Side-chain replacements in a nanobody directed at RsfS

A tryptophan set among helical leucines marks the site addressed here on the ribosomal silencing factor RsfS of Pseudomonadota. All structures and effects described come from computational assessment of the interface, not from experiment.

Target sequence: MKSSSSPEHTPPSVPNPTSLQRWVSNPSLLAQTVIQALEDIKAKDIEQLEVRTLTSLFDTLIIASADSTRQTRALARHVEDQVRALGAPILSTEGQHSGEWILVDLGSVIVHIMQPAVRTYYDLTTLWQRPGNRPEAPPRAA

Starting nanobody (VHH): QVQLQESGGGLVQAGGSLRLSCAASGSISYLHPMGWYRQAPGKQREFVAISFAGLTAYAGSVKGRFTISRDNAKNTVYLQMNSLEPEDTAVYYCNVATPAGSYWGQGTQVTVSA

Backbone model:
């Protein structure tokens, strides 16, 4: 499997700029692609949070759940495949071995695929949405 | 594996200040929530503050007095504790949450005398 090891080779000499570069000029296309991939494999409780007014580190946070580690891995793999088909880079993926929490870093979009117990424990959504909804974690500064 | 090293605890009079530090080693980035929890004798461990991707949240009992900050280049989180009260006396634990696991430091004692 050596065909992908030669980064010096350019993509097809005349790519269709409209289709190949749409994700670069349309940030929401990457997020939409992730959401569809999660829906394809029946993720639960999919949340998309736009955070660029709150942080400069990335634009969109997507969190979804699945009950089994087989399903979380399938979700992550499908997200990766669909993002790759779009021509967008995947910077890293973590947690695939255990499957309890898989983190996919797409740069401007960060994807968390978590079993429900892990998601509840860390409550990542509350940090971004409604500080007052968290009984012990009042919120205001953020 | 991730190892956490806390420092900065000690004995201080009420109204005083301390700054805690926690340096993480291993594969940690700004994508991993880091924070502080504390446990007073005879009580359950409770949330104090968390930093994730440039945002922060605080327990109600410390808001306005404690400030968490984070240096992502050093994978280090800080807790500036001002206006300390005797009720803040506890062992303070640093935590980082990753897909590979949740990691805890060994804790640093903070004692606030009246």
């Amino acid at each position: 499997m050596k065909s992908s090891s030669s980064p010096e080779h350019t993509p097809p000499s005349v790519p269709n700029p409209t289709s190949l570069q749409r994700w670069v000029s349309n940030p929401s296309l990457l997020a939409q692609t992730v959401i569809q991939a999660l829906e394809d494999i029946k993720a639960k409780d999919i949340e998309q949070l736009e955070v660029r007014t709150l942080t400069s580190l990335f634009d969109t946070l997507i969190i979804a759940s699945a009950d089994s580690t087989r399903q979380t891995r399938a979700l992550a793999r499908h997200v990766e495949d669909q993002v790759r088909a779009l021509g967008a880079p995947i910077l890293s993926t973590e947690g695939q071995h255990s499957g309890e929490w898989i983190l996919v870093d797409l740069g401007s979009v960060i994807v968390h695929i978590m079993q429900p117990a892990v998601r509840t424990y860390y409550d990542l959504t509350t940090l971004w949405q409604r500080p007052g909804n968290r009984p012990e974690a009042p919120p205001r500064a953020a | 594996q991730v190892q956490l090293q806390e420092s900065g605890g000690g004995l201080v009079q009420a109204g005083g200040s301390l700054r805690l530090s926690c340096a993480a080693s291993g594969s940690i980035s700004y994508l991993h929530p880091m924070g502080w929890y504390r446990q007073a004798p005879g009580k359950q461990r409770e949330f104090v503050a968390i930093s994730f991707a440039g945002l922060t949240a605080y327990a109600g009992s410390v808001k306005g007095r404690f400030t968490i900050s984070r240096d992502n280049a050093k994978n280090t989180v800080y807790l500036q504790m001002n206006s300390l009260e005797p009720e803040d006396t506890a062992v303070y634990y640093c935590n980082v949450a990753t897909p590979a696991g949740s990691y805890w430091g060994q804790g640093t004692q903070v004692t606030v005398s009246a």

Numbering is sequential along each chain and follows no antibody scheme. The tryptophan, target Trp128, meets Phe52 and Leu55 of the binder's CDR2. In CDR1, Leu31 rests on the target's strands, while Ala97 and Pro99 of CDR3 lie against target Trp101. Every replacement is made in the best nanobody so far, called the working design.

Mutant 1. The Ala97Tyr + Pro99Asp variant is predicted to bind far worse and is dropped. Both original CDR3 residues contact target Trp101, and Pro99 also lies against target Glu94. Tyrosine may be too bulky here, and aspartate may repel the glutamate, but no reliable model of the complex emerges to check either idea.

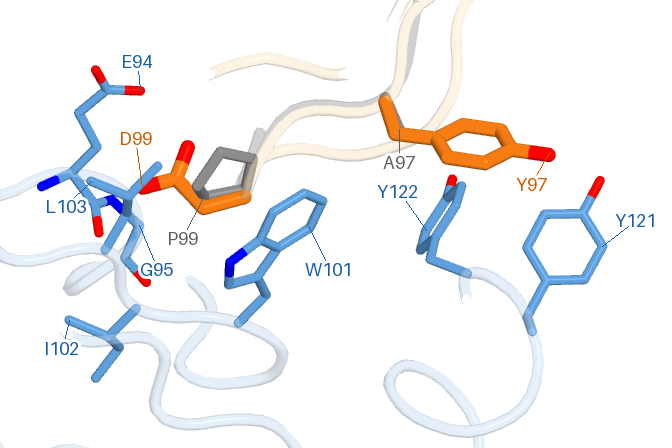
Pro99Asp and Ala97Tyr are overlaid on the earlier pose near target Glu94, Trp101 and Tyr122, with old side chains gray, new ones orange and target residues blue. Here and below, any dashes link polar atoms that lie close in one sampled model; the text follows the consensus of the predictions, so the two can differ.

Mutant 2. Versus the working design, Tyr30Leu + Leu31Pro + Pro33Leu + Ala97Val is predicted to bind far worse. The mutant cannot be placed with confidence. Binder Leu31 ordinarily covers target Leu103, Asp105 and Ile110, and moving a proline within CDR1 could distort this contact, although the four replacements cannot be separated.

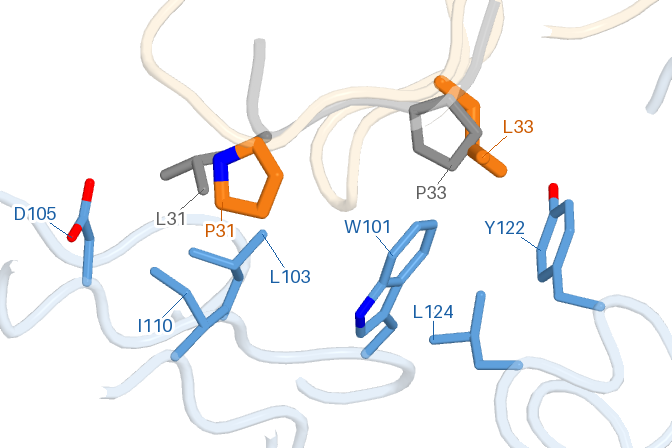
Leu31Pro and Pro33Leu are shown with target Trp101, Leu103, Ile110 and Leu124.

Mutant 3. The predicted affinity of Leu55Ile + Thr98Lys is about that of the working design, which is retained. In a shifted pose, binder Ile55 keeps the contacts with target Leu54 and Trp128 and adds Leu127. Binder Lys98, like the threonine before it, only grazes the surface. A conservative hydrophobic exchange and a peripheral one plausibly change little.

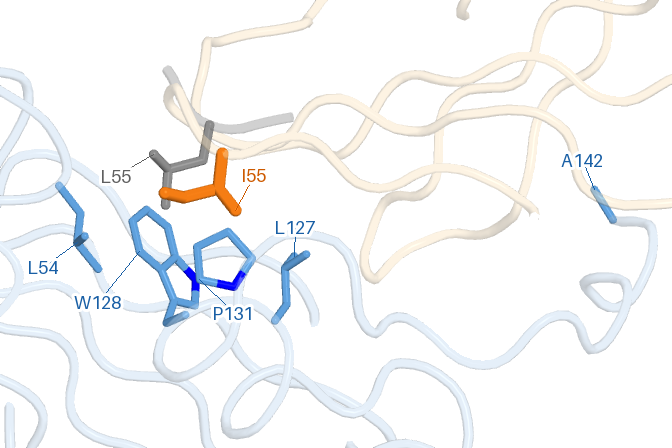
Leu55Ile is shown with target Leu54, Leu127 and Trp128.

Mutant 4. The Phe52Tyr + Ala57Asn variant is predicted to bind far better and becomes the working design. Binder Tyr52 preserves the ring's packing against target Leu124, Leu127 and Trp128 and adds a hydrogen bond to target His112. Binder Asn57 settles against target Leu127, which alanine scarcely reaches. Either gain could contribute, and the improvement comes despite a shift in pose that takes binder Leu31 off target Leu103.

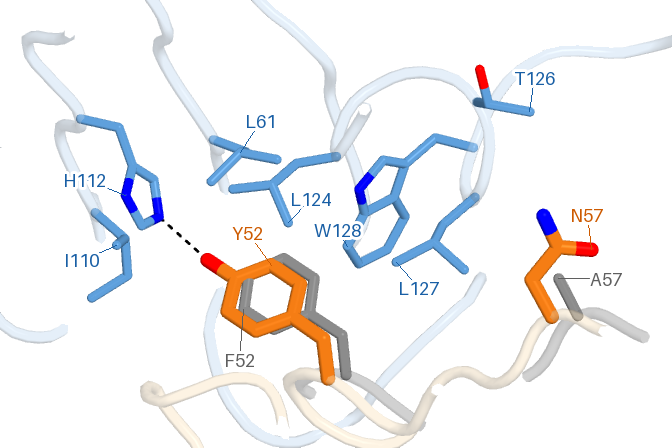
Phe52Tyr and Ala57Asn are shown with target His112, Leu124, Leu127 and Trp128.

Mutant 5. Versus the working design, Tyr30Arg + Tyr52Met + Leu55Tyr + Ser102Asp is predicted to bind better, and all four replacements are carried forward. Where serine makes little contact, binder Asp102 hydrogen-bonds to target Tyr121, lies against Tyr121, Tyr122 and Pro138, and forms a salt bridge with Arg134. Binder Tyr55 adds a hydrogen bond to the backbone of target Trp128. As the pose shifts, binder Leu31 regains target Leu103, and framework Phe47 makes a backbone hydrogen bond to target Asn133. Together these gains appear to outweigh the loss of target His112 and Leu124 from the contacts of binder position 52.

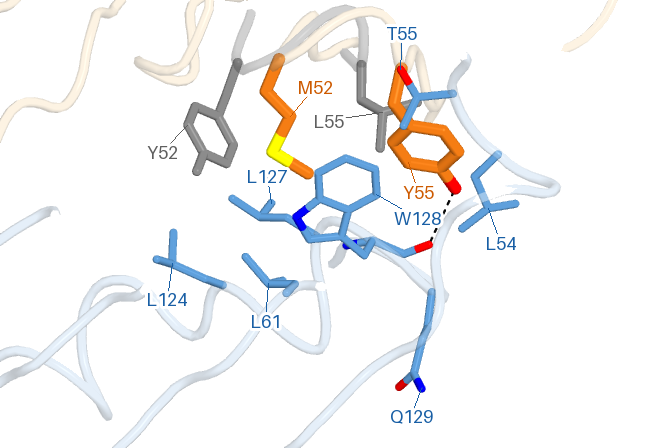
Leu55Tyr and Tyr52Met are shown with target Leu54, Leu124, Leu127 and Trp128.

Mutant 6. The predicted affinity of Leu31Phe + Gly54Val falls far below that of the working design. No dependable pose is found. A rigid ring may fit poorly where leucine meets target Leu103, Asp105 and Ile110, or valine may strain a CDR2 conformation that needs glycine.

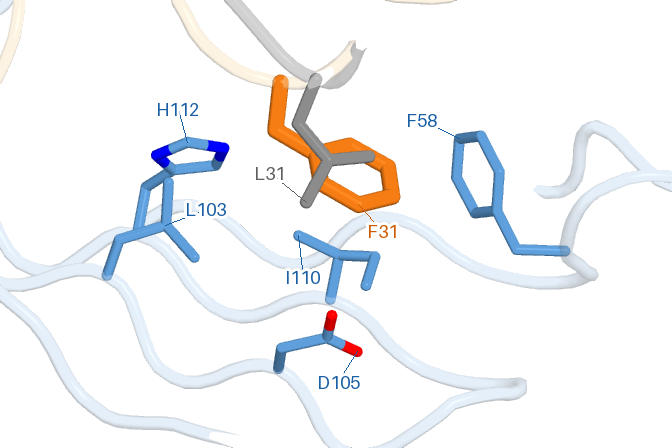
Leu31Phe is shown with target Phe58, Leu103, Asp105 and Ile110.

Mutant 7. The Met52Phe + Gly54Ser variant is expected to bind far worse and is set aside. Binder Phe52 keeps target Trp128 but loses Leu127. Binder Ser54 gains a backbone hydrogen bond to target Thr55, but its neighbour Ala53 loses its own, and binder Asn57 no longer bonds to the backbone of target Leu127. The new contact thus seems to come at a cost to the rest of CDR2.

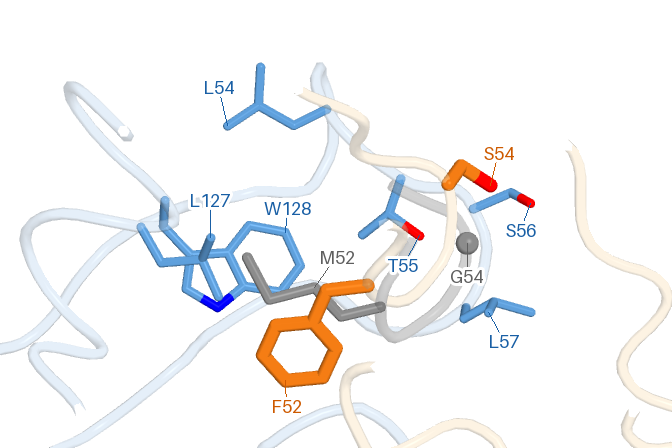
Gly54Ser and Met52Phe are shown with target Thr55, Leu127 and Trp128.

Mutant 8. Versus the working design, Met52Tyr + Gly54Ser is predicted to bind far worse. Binder Tyr52 recovers its hydrogen bond to target His112, and binder Ser54 bonds to target Thr55. The pose shifts, however, and framework Tyr37 and Phe47 lose contacts with target Pro131, Asn133 and Arg134. The serine, shared with mutant 7, is a likely cause but is not tested alone.

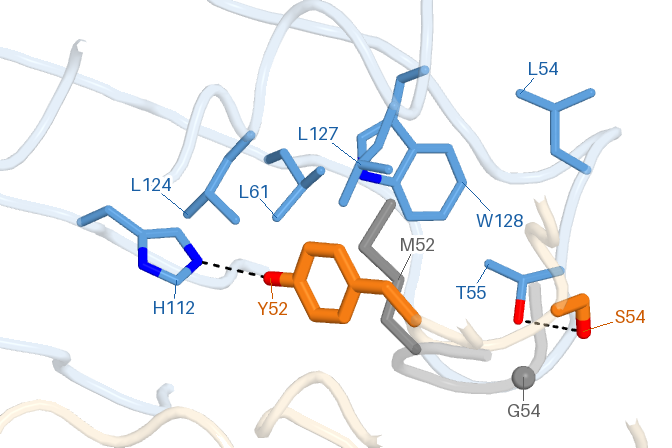
Met52Tyr and Gly54Ser are shown with target Thr55, His112, Leu127 and Trp128.

Mutant 9. The computed affinity of Leu31His + Thr98Phe declines sharply from that of the working design. The binding mode is uncertain. Polar histidine may be a poor substitute for leucine against target Leu103 and Ile110, and phenylalanine adds bulk where threonine only brushes target Trp101 and Tyr122.

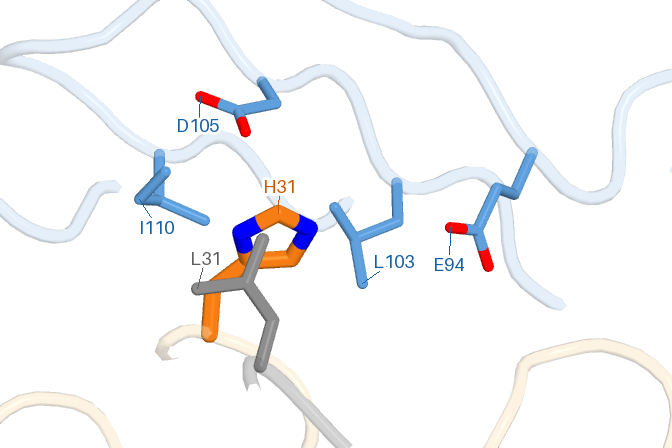
Leu31His is shown with target Glu94, Leu103, Asp105 and Ile110.

Mutant 10. The Leu31Arg + Pro33Lys variant is predicted to bind far worse and is discarded. It has no trustworthy pose. Although target Asp105 might pair with arginine, the original residues largely contact hydrophobic groups, namely target Leu103, Ile110 and Leu127. Burying two charges there is probably costly.

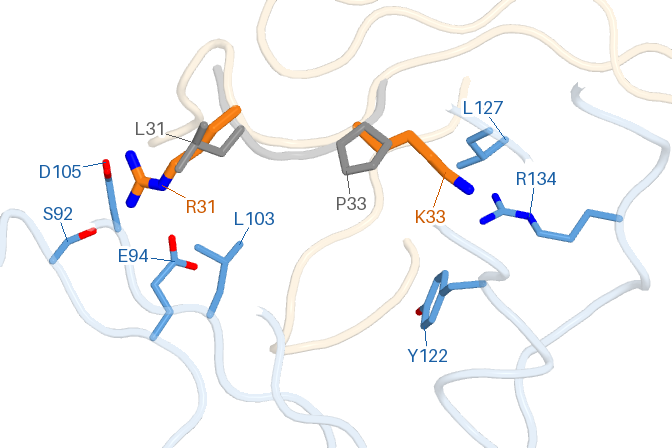
Leu31Arg and Pro33Lys are overlaid on the earlier pose near target Leu103, Asp105 and Leu127.

Mutant 11. Versus the working design, Arg30Gln + Ala53Ile + Ala97Phe + Asp102Leu is expected to bind far worse. The pose moves, and binder Ile53 lacks alanine's backbone hydrogen bond to target Thr55. Binder Leu102 cannot reproduce the carboxylate's bonds to target Tyr121 and Arg134. Binder Phe97 does reach target Tyr121, but the added packing apparently fails to repay these polar losses.

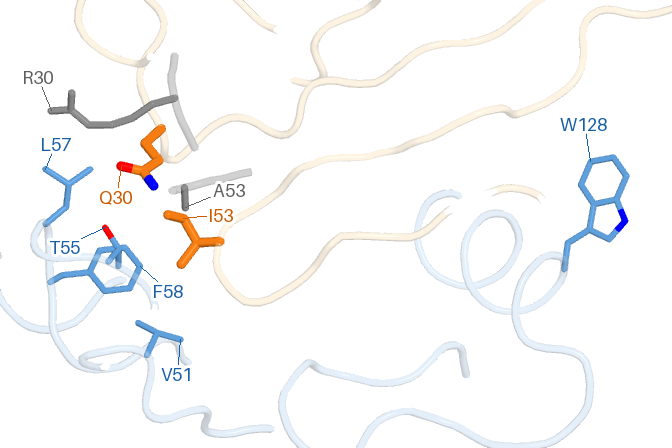
Ala53Ile and Arg30Gln are shown with target Thr55, Leu57, Phe58 and Trp128.

Mutant 12. The predicted affinity of Gly54Ala + Tyr55Arg + Pro99Val + Asp102Pro is far lower than that of the working design. With no credible pose, only the former contacts offer a guide. The mutant removes a ring from target Leu54 and Trp128 and a carboxylate from target Tyr121 and Arg134, and its glycine and proline changes may reshape two loops.

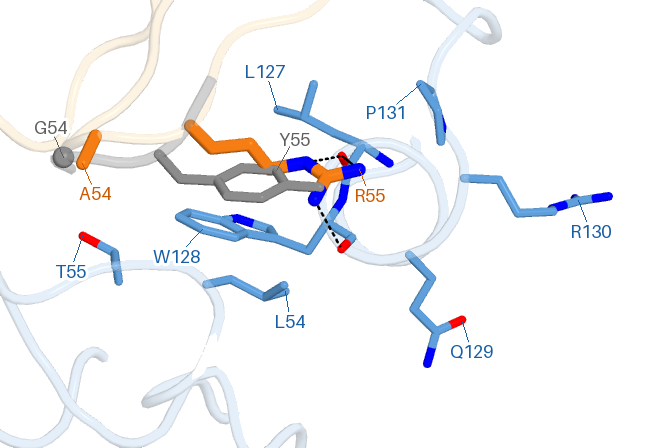
Tyr55Arg and Gly54Ala are shown with target Leu54, Thr55 and Trp128.

Mutant 13. The Arg30Tyr + Met52Arg + Tyr55Ile + Asn57Ala variant is predicted to bind far worse and is not kept. In the altered pose, neither Arg52 nor Ile55 of the binder lies against target Trp128. Binder Ala57 makes no stable contact, whereas asparagine bonds to the backbone of target Leu127 and Gln129. CDR2 seems to lose much of its hold on this helix.

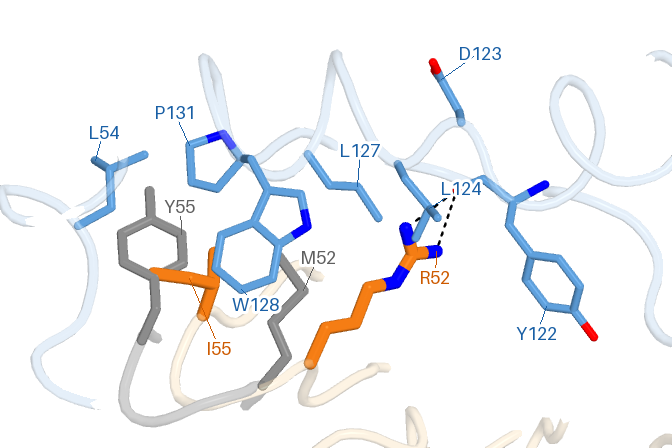
Tyr55Ile and Met52Arg are shown with target Leu54, Leu124, Leu127 and Trp128.

Mutant 14. Versus the working design, Gly54Gln + Asn57Ile is computed to bind far worse. Its placement on the target is unresolved. Isoleucine has no side-chain amide to offer the backbone of target Leu127 and Gln129, and glutamine may crowd or strain the loop at the glycine position.

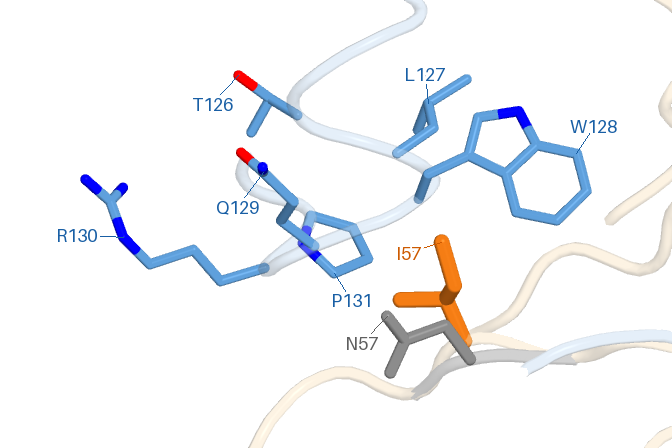
Asn57Ile is overlaid on the earlier pose near target Leu127, Gln129 and Pro131.

Mutant 15. The predicted affinity of Arg30Tyr + Ala53Gly improves on that of the working design, and both replacements are kept. Binder Tyr30 contacts target Leu57, as arginine does. Binder Gly53 retains the backbone hydrogen bond to target Thr55 but gives up packing against Phe58 and Trp128, while binder Leu31 now reaches target Phe58. Contacts with target Gln129 and Pro138 are also lost, so the contacts alone do not readily explain the gain.

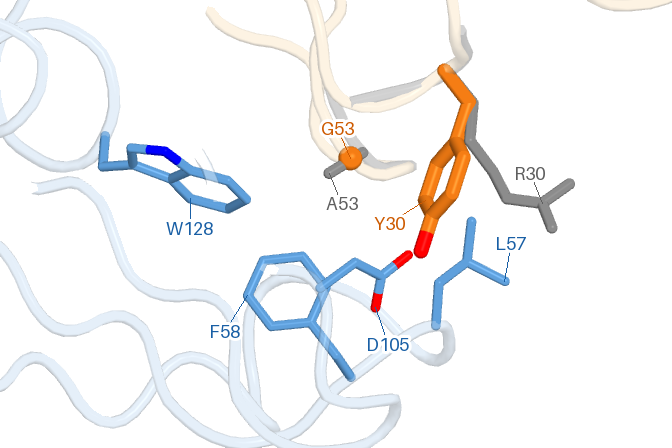
Ala53Gly and Arg30Tyr are shown with target Leu57, Phe58 and Trp128.

Mutant 15 is the best design overall, with a confidently modelled interface and far better predicted binding than the starting nanobody. Its net change is Phe52Met + Ala53Gly + Leu55Tyr + Ala57Asn + Ser102Asp.

Final sequence: QVQLQESGGGLVQAGGSLRLSCAASGSISYLHPMGWYRQAPGKQREFVAISMGGYTNYAGSVKGRFTISRDNAKNTVYLQMNSLEPEDTAVYYCNVATPAGDYWGQGTQVTVSA

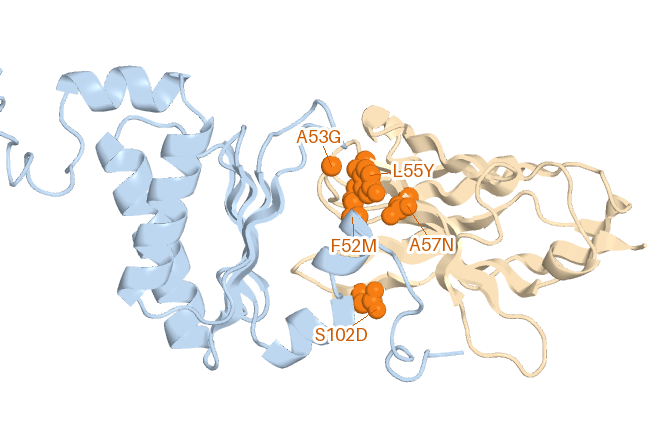
The whole final complex is shown with the target in pale blue, the binder in pale orange and the side chains that differ from the start as orange spheres.

The predictions favor a binder that covers the hydrophobic surface of RsfS and borders it with hydrogen bonds, although no replacement is tested singly. In CDR2, they favor an uncharged, largely hydrophobic residue at 52 (methionine, or tyrosine in an earlier background) and tyrosine at 55, together covering target Leu54, Leu127 and Trp128. Glycine at binder position 53 supplies a backbone bond to target Thr55, and asparagine at 57 bonds to the backbone of target Leu127. In CDR1, leucine at 31 suits target Phe58, Leu103 and Ile110. In CDR3, compact Ala97 and Pro99 suit target Trp101, and Asp102 provides a polar partner for target Tyr121.

The predictions disfavor mutants that replace binder Leu31 or Gly54, enlarge positions 53 or 97, put arginine at 52 or 55, or remove the polar groups of Asn57 or Asp102. They also suggest that a new hydrogen bond is of little value when it comes with the loss of contacts elsewhere.